Mutational study of a minibinder against a Lacticaseibacillus nasuensis nucleic acid-binding protein

The site on this nucleic acid-binding protein from Lacticaseibacillus nasuensis mixed acidic side chains, exposed backbone and hydrophobic patches. A binder had to cover the nonpolar surface without stranding the polar groups beside it. All structures and outcomes here were computed, and no measurement of affinity supports them.

Target sequence: MLKWTIQELLRHQQAPLTFAETLDLEAELKARDPEIMSVAPLTATGEVRADEGDLLVTVTLAGQMVIPSTRSLAPVTWPLNFSFSEVYAGTNSDPEKYDDGQLVLELPEEELDLQSAISDHVLLSIPMQVLTPEEAANDEMPSGEDWQVVSEEEAAAAAKATPNPAFNKLKQLFDDDK

Starting sequence of the 63-residue minibinder: NEEEFEEALRFLKRMIHRMLKELSILLKKIKKAMNKKNKKKYLKRIMPIFMKKFKRTLKLVIR

Computed backbone of the complex, before any changes:
Amino acid sequence: MLKWTIQELLRHQQAPLTFAETLDLEAELKARDPEIMSVAPLTATGEVRADEGDLLVTVTLAGQMVIPSTRSLAPVTWPLNFSFSEVYAGTNSDPEKYDDGQLVLELPEEELDLQSAISDHVLLSIPMQVLTPEEAANDEMPSGEDWQVVSEEEAAAAAKATPNPAFNKLKQLFDDDK
Amino acid sequence: NEEEFEEALRFLKRMIHRMLKELSILLKKIKKAMNKKNKKKYLKRIMPIFMKKFKRTLKLVIR
């Protein structure tokens, strides 16, 4: 279980609290992304360290899930092998002591529960295109006379050459007052 | 042909849906930032990254 009281965690200033847990997130993840076909038990390892009233969390995930190919819907075994960090700070903390652009989250009042953070990062880890090994090796995309589907690699190269006016509409969605 | 076009539309729809889901998760996280200044700084860091992905997705119809 990846849940502790804030009081307990704040005592770990010199030696971090380490954890190693196996999580069954299948039901939670499928509820949030119904396209997910299955999720094997995930190993979550890492630490929580207290620093001047803040909590610094590092998590390493190991496991896999099955999701459909973006192109064909065929099942793809998708590895979940990555790490992430979270910073939780109290209201009296100065977030500017962290690197510019570091997201500094509100410290919860009573307990820290990492399961929601882990679920968020699993969903964020899914790329825009998920392809079977055969599809990735072939790199053939559907096309027509006036349209083309491109890979992420091809889109990256083309993005340097061609501005896209729809970009301005999407920027409105990032207004932090909404 | 029509089958390939319908496949491309499903492909595009699924990529857009995944992009919107990513955005939803990021917005939920940003609401939990400790203050508005930190929220704005984080958003300024990630917005170019997200917009680059969006531009790649929209190029599916260029030709």

The binder had two helices and a short terminal strand. A script chose its mutations, and each variant was made from and compared with the running best, initially the starting design.

Round 1 combined M19A, A33R and F54K, and ranked far lower. No reliable binding arrangement emerged. Binder M19 had rested against target M128 and binder F54 against target L170, so shrinking one and charging the other plausibly removed hydrophobic support. The arginine may also have crowded target L103 to E106.

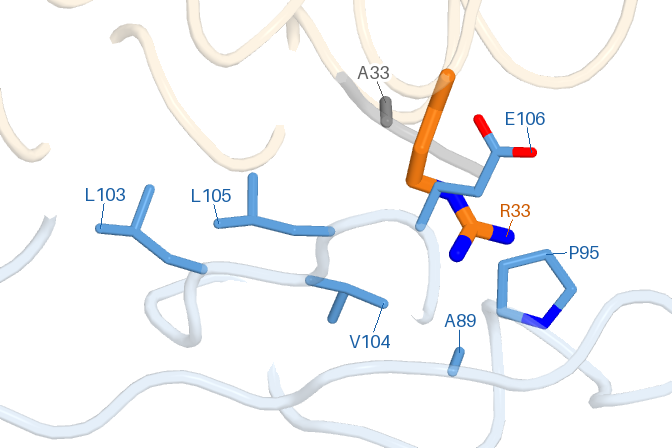
A33R near target L103 to E106, with the old side chain gray, the new one orange and target residues blue. Throughout, dashed lines are the polar contacts of just the one model drawn; the text counts only contacts that most of the models share.

Round 2 introduced I16R and K29R, which were predicted to improve binding. In the first helix, K29 had paired with target E86 and touched L103; arginine bridged both E86 and D120, probably because its broad guanidinium group could span the carboxylates. Position 16 made no lasting contact either way, making K29R the likelier, though untested, sole cause. Binder F54 and T57 also gained contact with target E152. This variant became the running best.

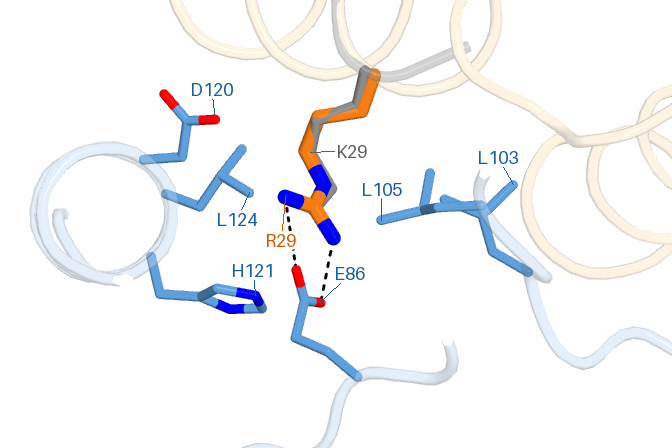
K29R with target E86, L103 and D120.

In round 3, F5L and M34K left the ranking essentially unchanged. Leucine retained the contact of F5 with target W147. In the loop between the helices, lysine kept the backbone hydrogen bond to target V104 and traded contacts with T91 and S93 for contact with E106 and a hydrogen bond to the G90 backbone, apparently an even exchange.

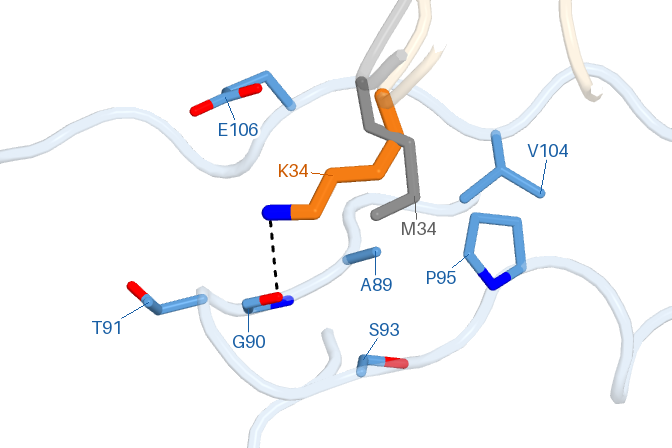
M34K with target G90, V104 and E106.

Round 4 brought R18K, K32M and L58N, with no clear predicted effect. K18 lost the arginine's salt bridges to target D33 and E35 but hydrogen-bonded to T70. M32 preserved a backbone bond to target E106, which needed no particular side chain. N58 left target M141, V149 and S151 to bond with E152. The new polar contacts may have offset the losses.

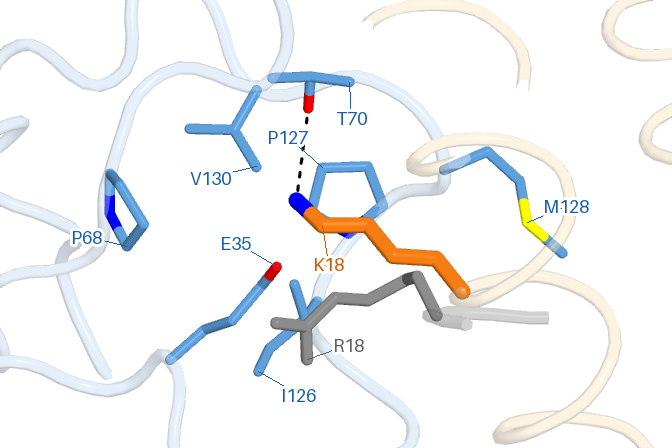
R18K with target E35, T70 and M128.

The mutations of round 5, F5Y, I25Y and K59D, produced a large predicted loss. The binder moved, Y5 disengaged from target W147, and the bulkier Y25 kept target L123 and L124 but lost D120. D59 gave up the lysine's salt bridge to target E152 and backbone bond to V150. Charge reversal beside a glutamate was a plausible cause, though not an isolated one.

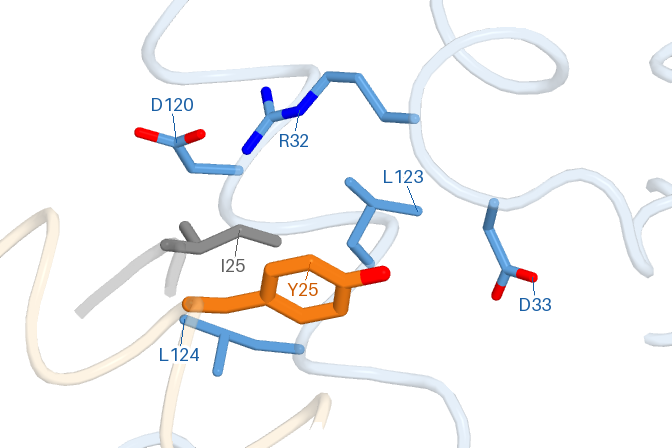
I25Y with target D120, L123 and L124.

Round 6 paired Y42Q with I62F and was expected to hurt binding greatly. In the second helix, Q42 kept the tyrosine's contact with target L103 and added hydrogen bonds to the backbone of D100 to Q102. In the strand, F62 lost the isoleucine's faint contact with target D146 and W147. The binder settled differently, pulling its F5 and A8 off target W147, which may have outweighed the new bonds.

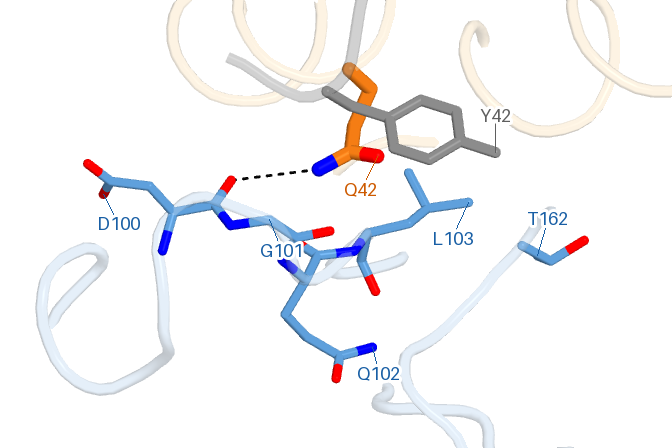
Y42Q with target D100 to L103, the old binder superimposed on the new pose.

With R29Y and F54L, round 7 ranked far lower, and the complex could not be modelled with confidence. Tyrosine lacked the charge with which R29 had engaged target E86 and D120, while leucine offered less surface than F54, which had lain against target E152. Either could have contributed.

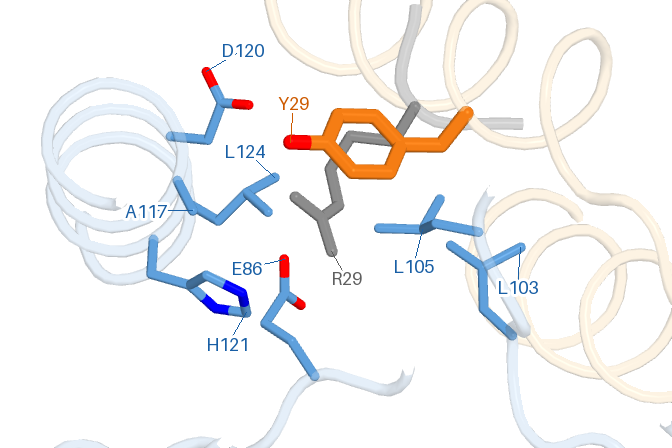
R29Y with target E86 and D120, the variant superimposed on the earlier design's pose.

Round 8 tested E3Y and I62F, and predicted binding stayed level. Position 3 remained out of contact, while F62 lay against target W147, which isoleucine had only grazed. Phenylalanine could therefore be accommodated here, and seemed insufficient by itself to explain round 6.

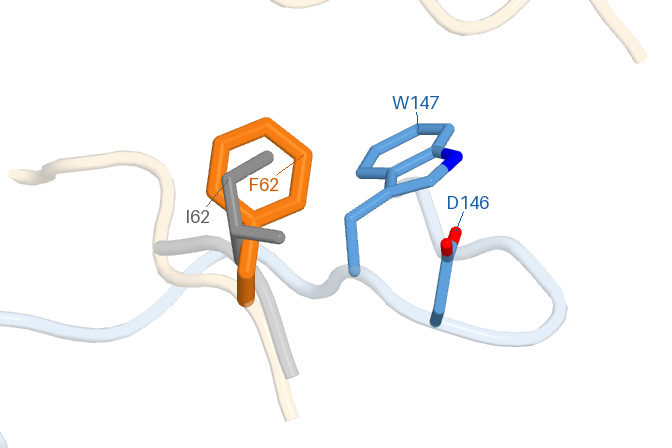
I62F with target D146 and W147.

In round 9, F54D and L60Q were predicted to impair binding. D54 lost contact with target E152 and only brushed N164 and F167, while Q60 gave up the leucine's packing against target W147. The binder was displaced, and its L12 and L58 left target V149. Polar side chains appeared poorly suited to this largely hydrophobic region.

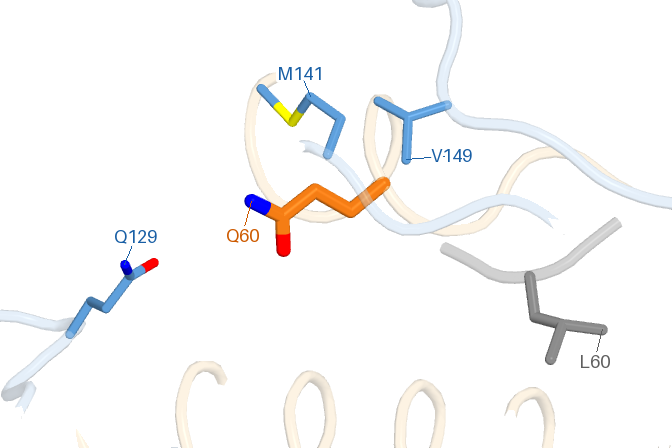
L60Q with target Q129, M141 and V149, the old binder superimposed on the new pose.

Round 10, with R29D, K41M and R63M, was expected to yield a much weaker binder. D29 replaced the salt bridges to target E86 and D120 with a negative charge near D120. M41 lost its ionic pairing with target E96 and D100, whereas M63 retained the backbone bond to target D146. The lost charge complementarity at binder positions 29 and 41 was the likeliest explanation.

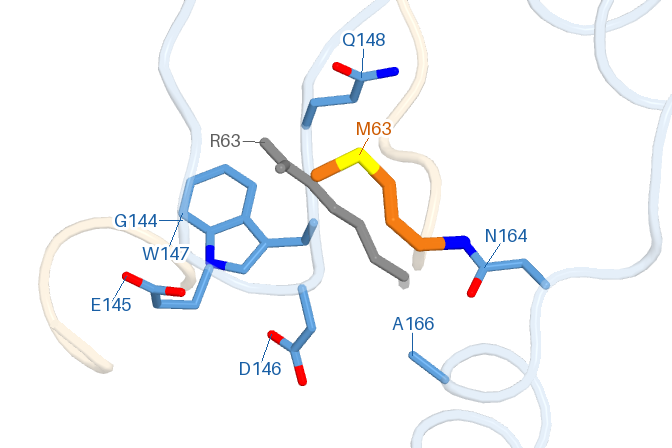
R63M with target D146, W147 and Q148.

F11Y, K37Y and R45W ranked alongside the running best in round 11. Y11 kept its contacts with target T70, R71 and Q129, adding a hydrogen bond to Q129. Y37 exchanged a salt bridge to target E96 for a hydrogen bond, and W45 lay against target D100 and G101 without the arginine's bond to the G101 backbone. These positions seemed to tolerate aromatic rings.

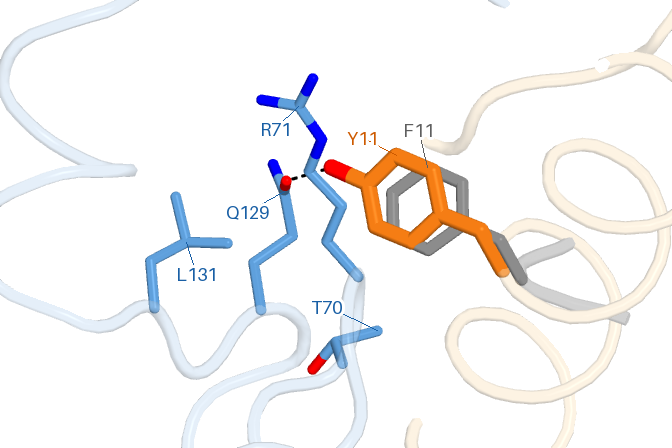
F11Y with target T70, R71 and Q129.

Round 12 combined F5L, Y42Q and L60I, for neither a predicted gain nor a loss. L5 and I60 both preserved hydrophobic contact with target W147. Q42 again bonded to the target backbone from D100 to Q102, so the loss in round 6 was not an inevitable result of this glutamine.

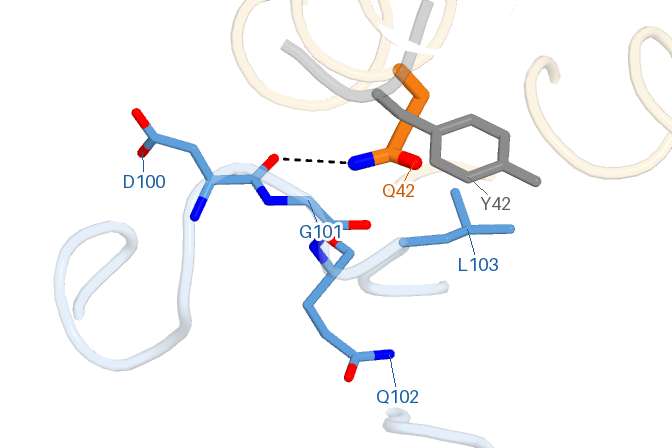
Y42Q with target D100 to L103.

In round 13, F5L and M34A made little difference to the ranking. L5 still met target W147. Alanine shed the methionine's contacts with target A89, T91, S93 and P95 but held the backbone bond to V104, suggesting that the main chain mattered more here than the side chain.

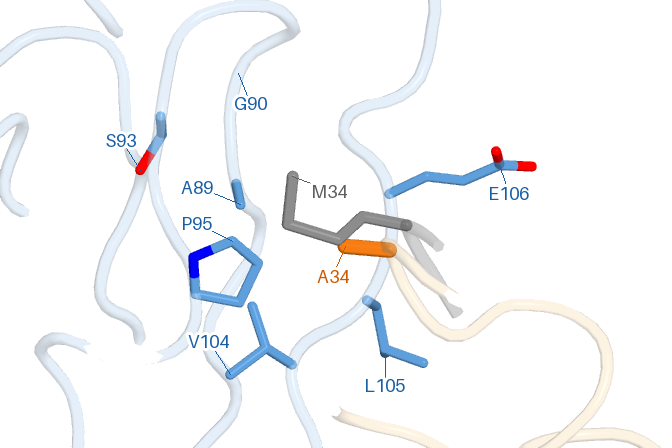
M34A with target A89, P95 and V104.

Round 14 applied F5L, K21F and M34A, and ranked lower. It differed from round 13 only by K21F, which implicated that mutation in this background. F21 replaced a salt bridge to target D33 with nonionic contacts to R32, D33 and L123. The binder shifted, and although its A34 stayed bonded to target V104, its L5 left target W147 and its R18 lost the bridge to target E35.

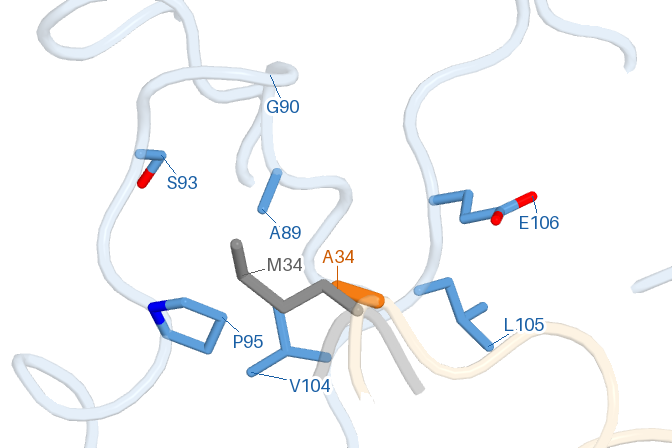
M34A with target P95, V104 and E106.

Round 15 introduced F11Y and K21M, which were predicted to be neutral. Y11 again hydrogen-bonded to target Q129. M21 touched target D33 without a salt bridge, so the loss in round 14 may have reflected the rigid, bulky ring more than the missing charge.

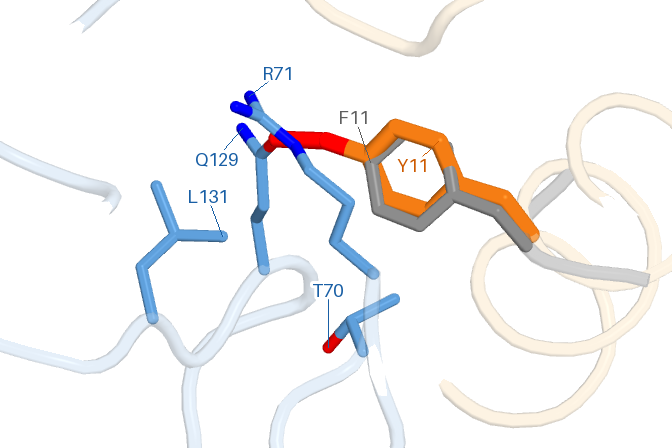
F11Y with target R71, Q129 and L131.

K59R and I62V, in round 16, were expected neither to help nor to hurt. R59 reproduced the lysine's salt bridge to target E152 and backbone bond to V150, and V62 skimmed target D146 and W147 as isoleucine had. Both preserved the existing chemistry.

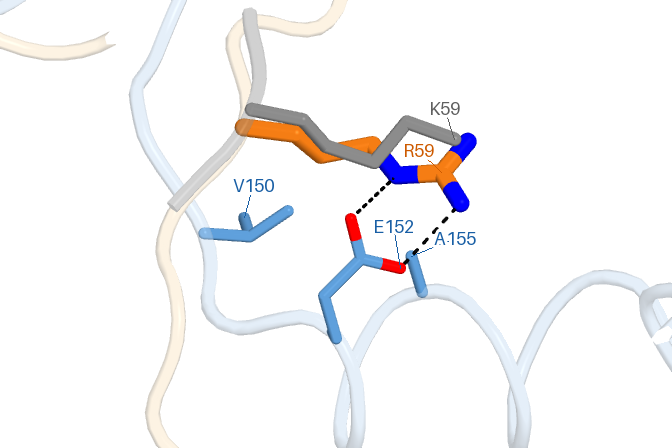
K59R with target V150, E152 and A155.

Round 17 combined M34K, Y42Q and L60V, giving a predicted gain. K34 bonded to the target backbone at G90 and V104, and Q42 at D100 and Q102. V60 left target W147, formed a backbone hydrogen bond with V150 and touched A155, consistent with valine's preference for strands. Elsewhere, binder I46 reached target F174, while binder R18 lost its bridge to target D33. M34K and Y42Q had each appeared in neutral variants, which pointed to L60V or the combination without separating them. All three were carried into the new running best.

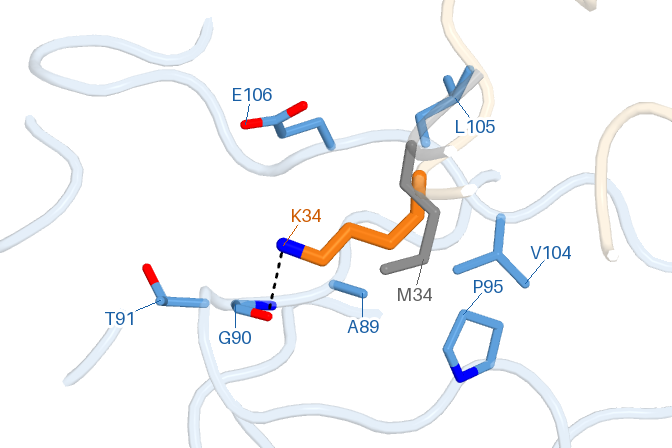
M34K with target G90, V104 and E106.

In round 18, F5L, F11M and I62F ranked about level with the running best. L5 kept target W147, and M11 kept target T70 and R71 but lost Q129. F62 traded a backbone bond to target Q148 and contact with V150 for packing against W147. The contacts did not explain why these losses cost so little.

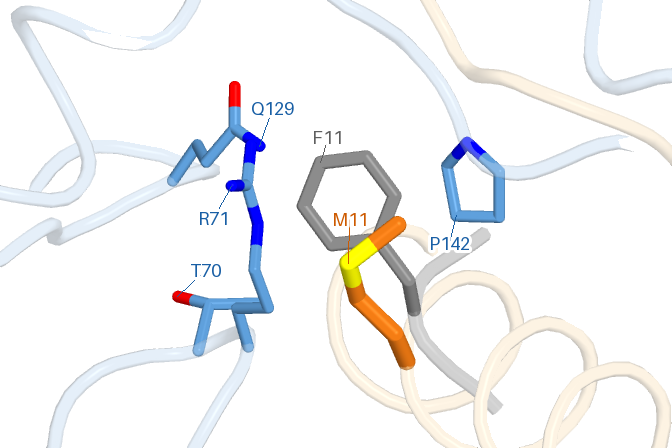
F11M with target T70, R71 and Q129.

The best design overall came from round 17 and carried I16R, K29R, M34K, Y42Q and L60V. It ranked far higher than the start, and its interface was predicted with confidence.

Final sequence: NEEEFEEALRFLKRMRHRMLKELSILLKRIKKAKNKKNKKKQLKRIMPIFMKKFKRTLKVVIR

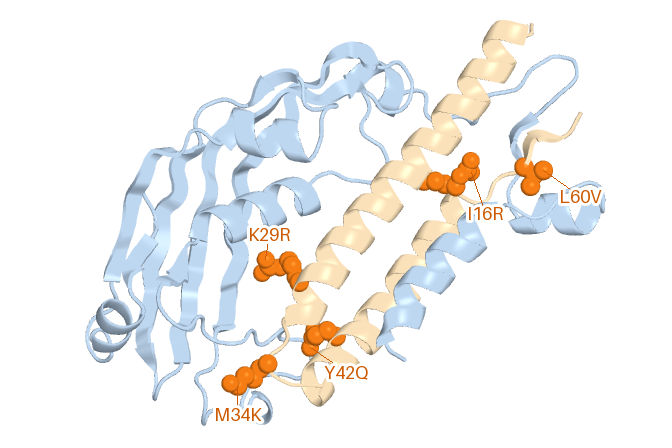
The final complex, with the target pale blue, the binder pale orange and side chains differing from the start shown as orange spheres.

The predictions favored positive side chains facing the target's acidic groups, above all arginine at binder position 29 between target E86 and D120, with lysine at 41 near target E96 and D100. They also favored hydrogen bonds to exposed target backbone, from binder K34, N38 and Q42 and from a terminal strand with valine at 60 paired with target V150. Hydrophobic coverage completed the modelled interface: binder F5 or L5 on target W147, M19 on target M128, I25 on target L123 and L124, and F54 on target F167 and L170. The changes to avoid, though inferred from combined mutations, were aspartate at binder positions 29 or 59, tyrosine at 29, phenylalanine at 21, and charged or polar replacements at 54 and 60.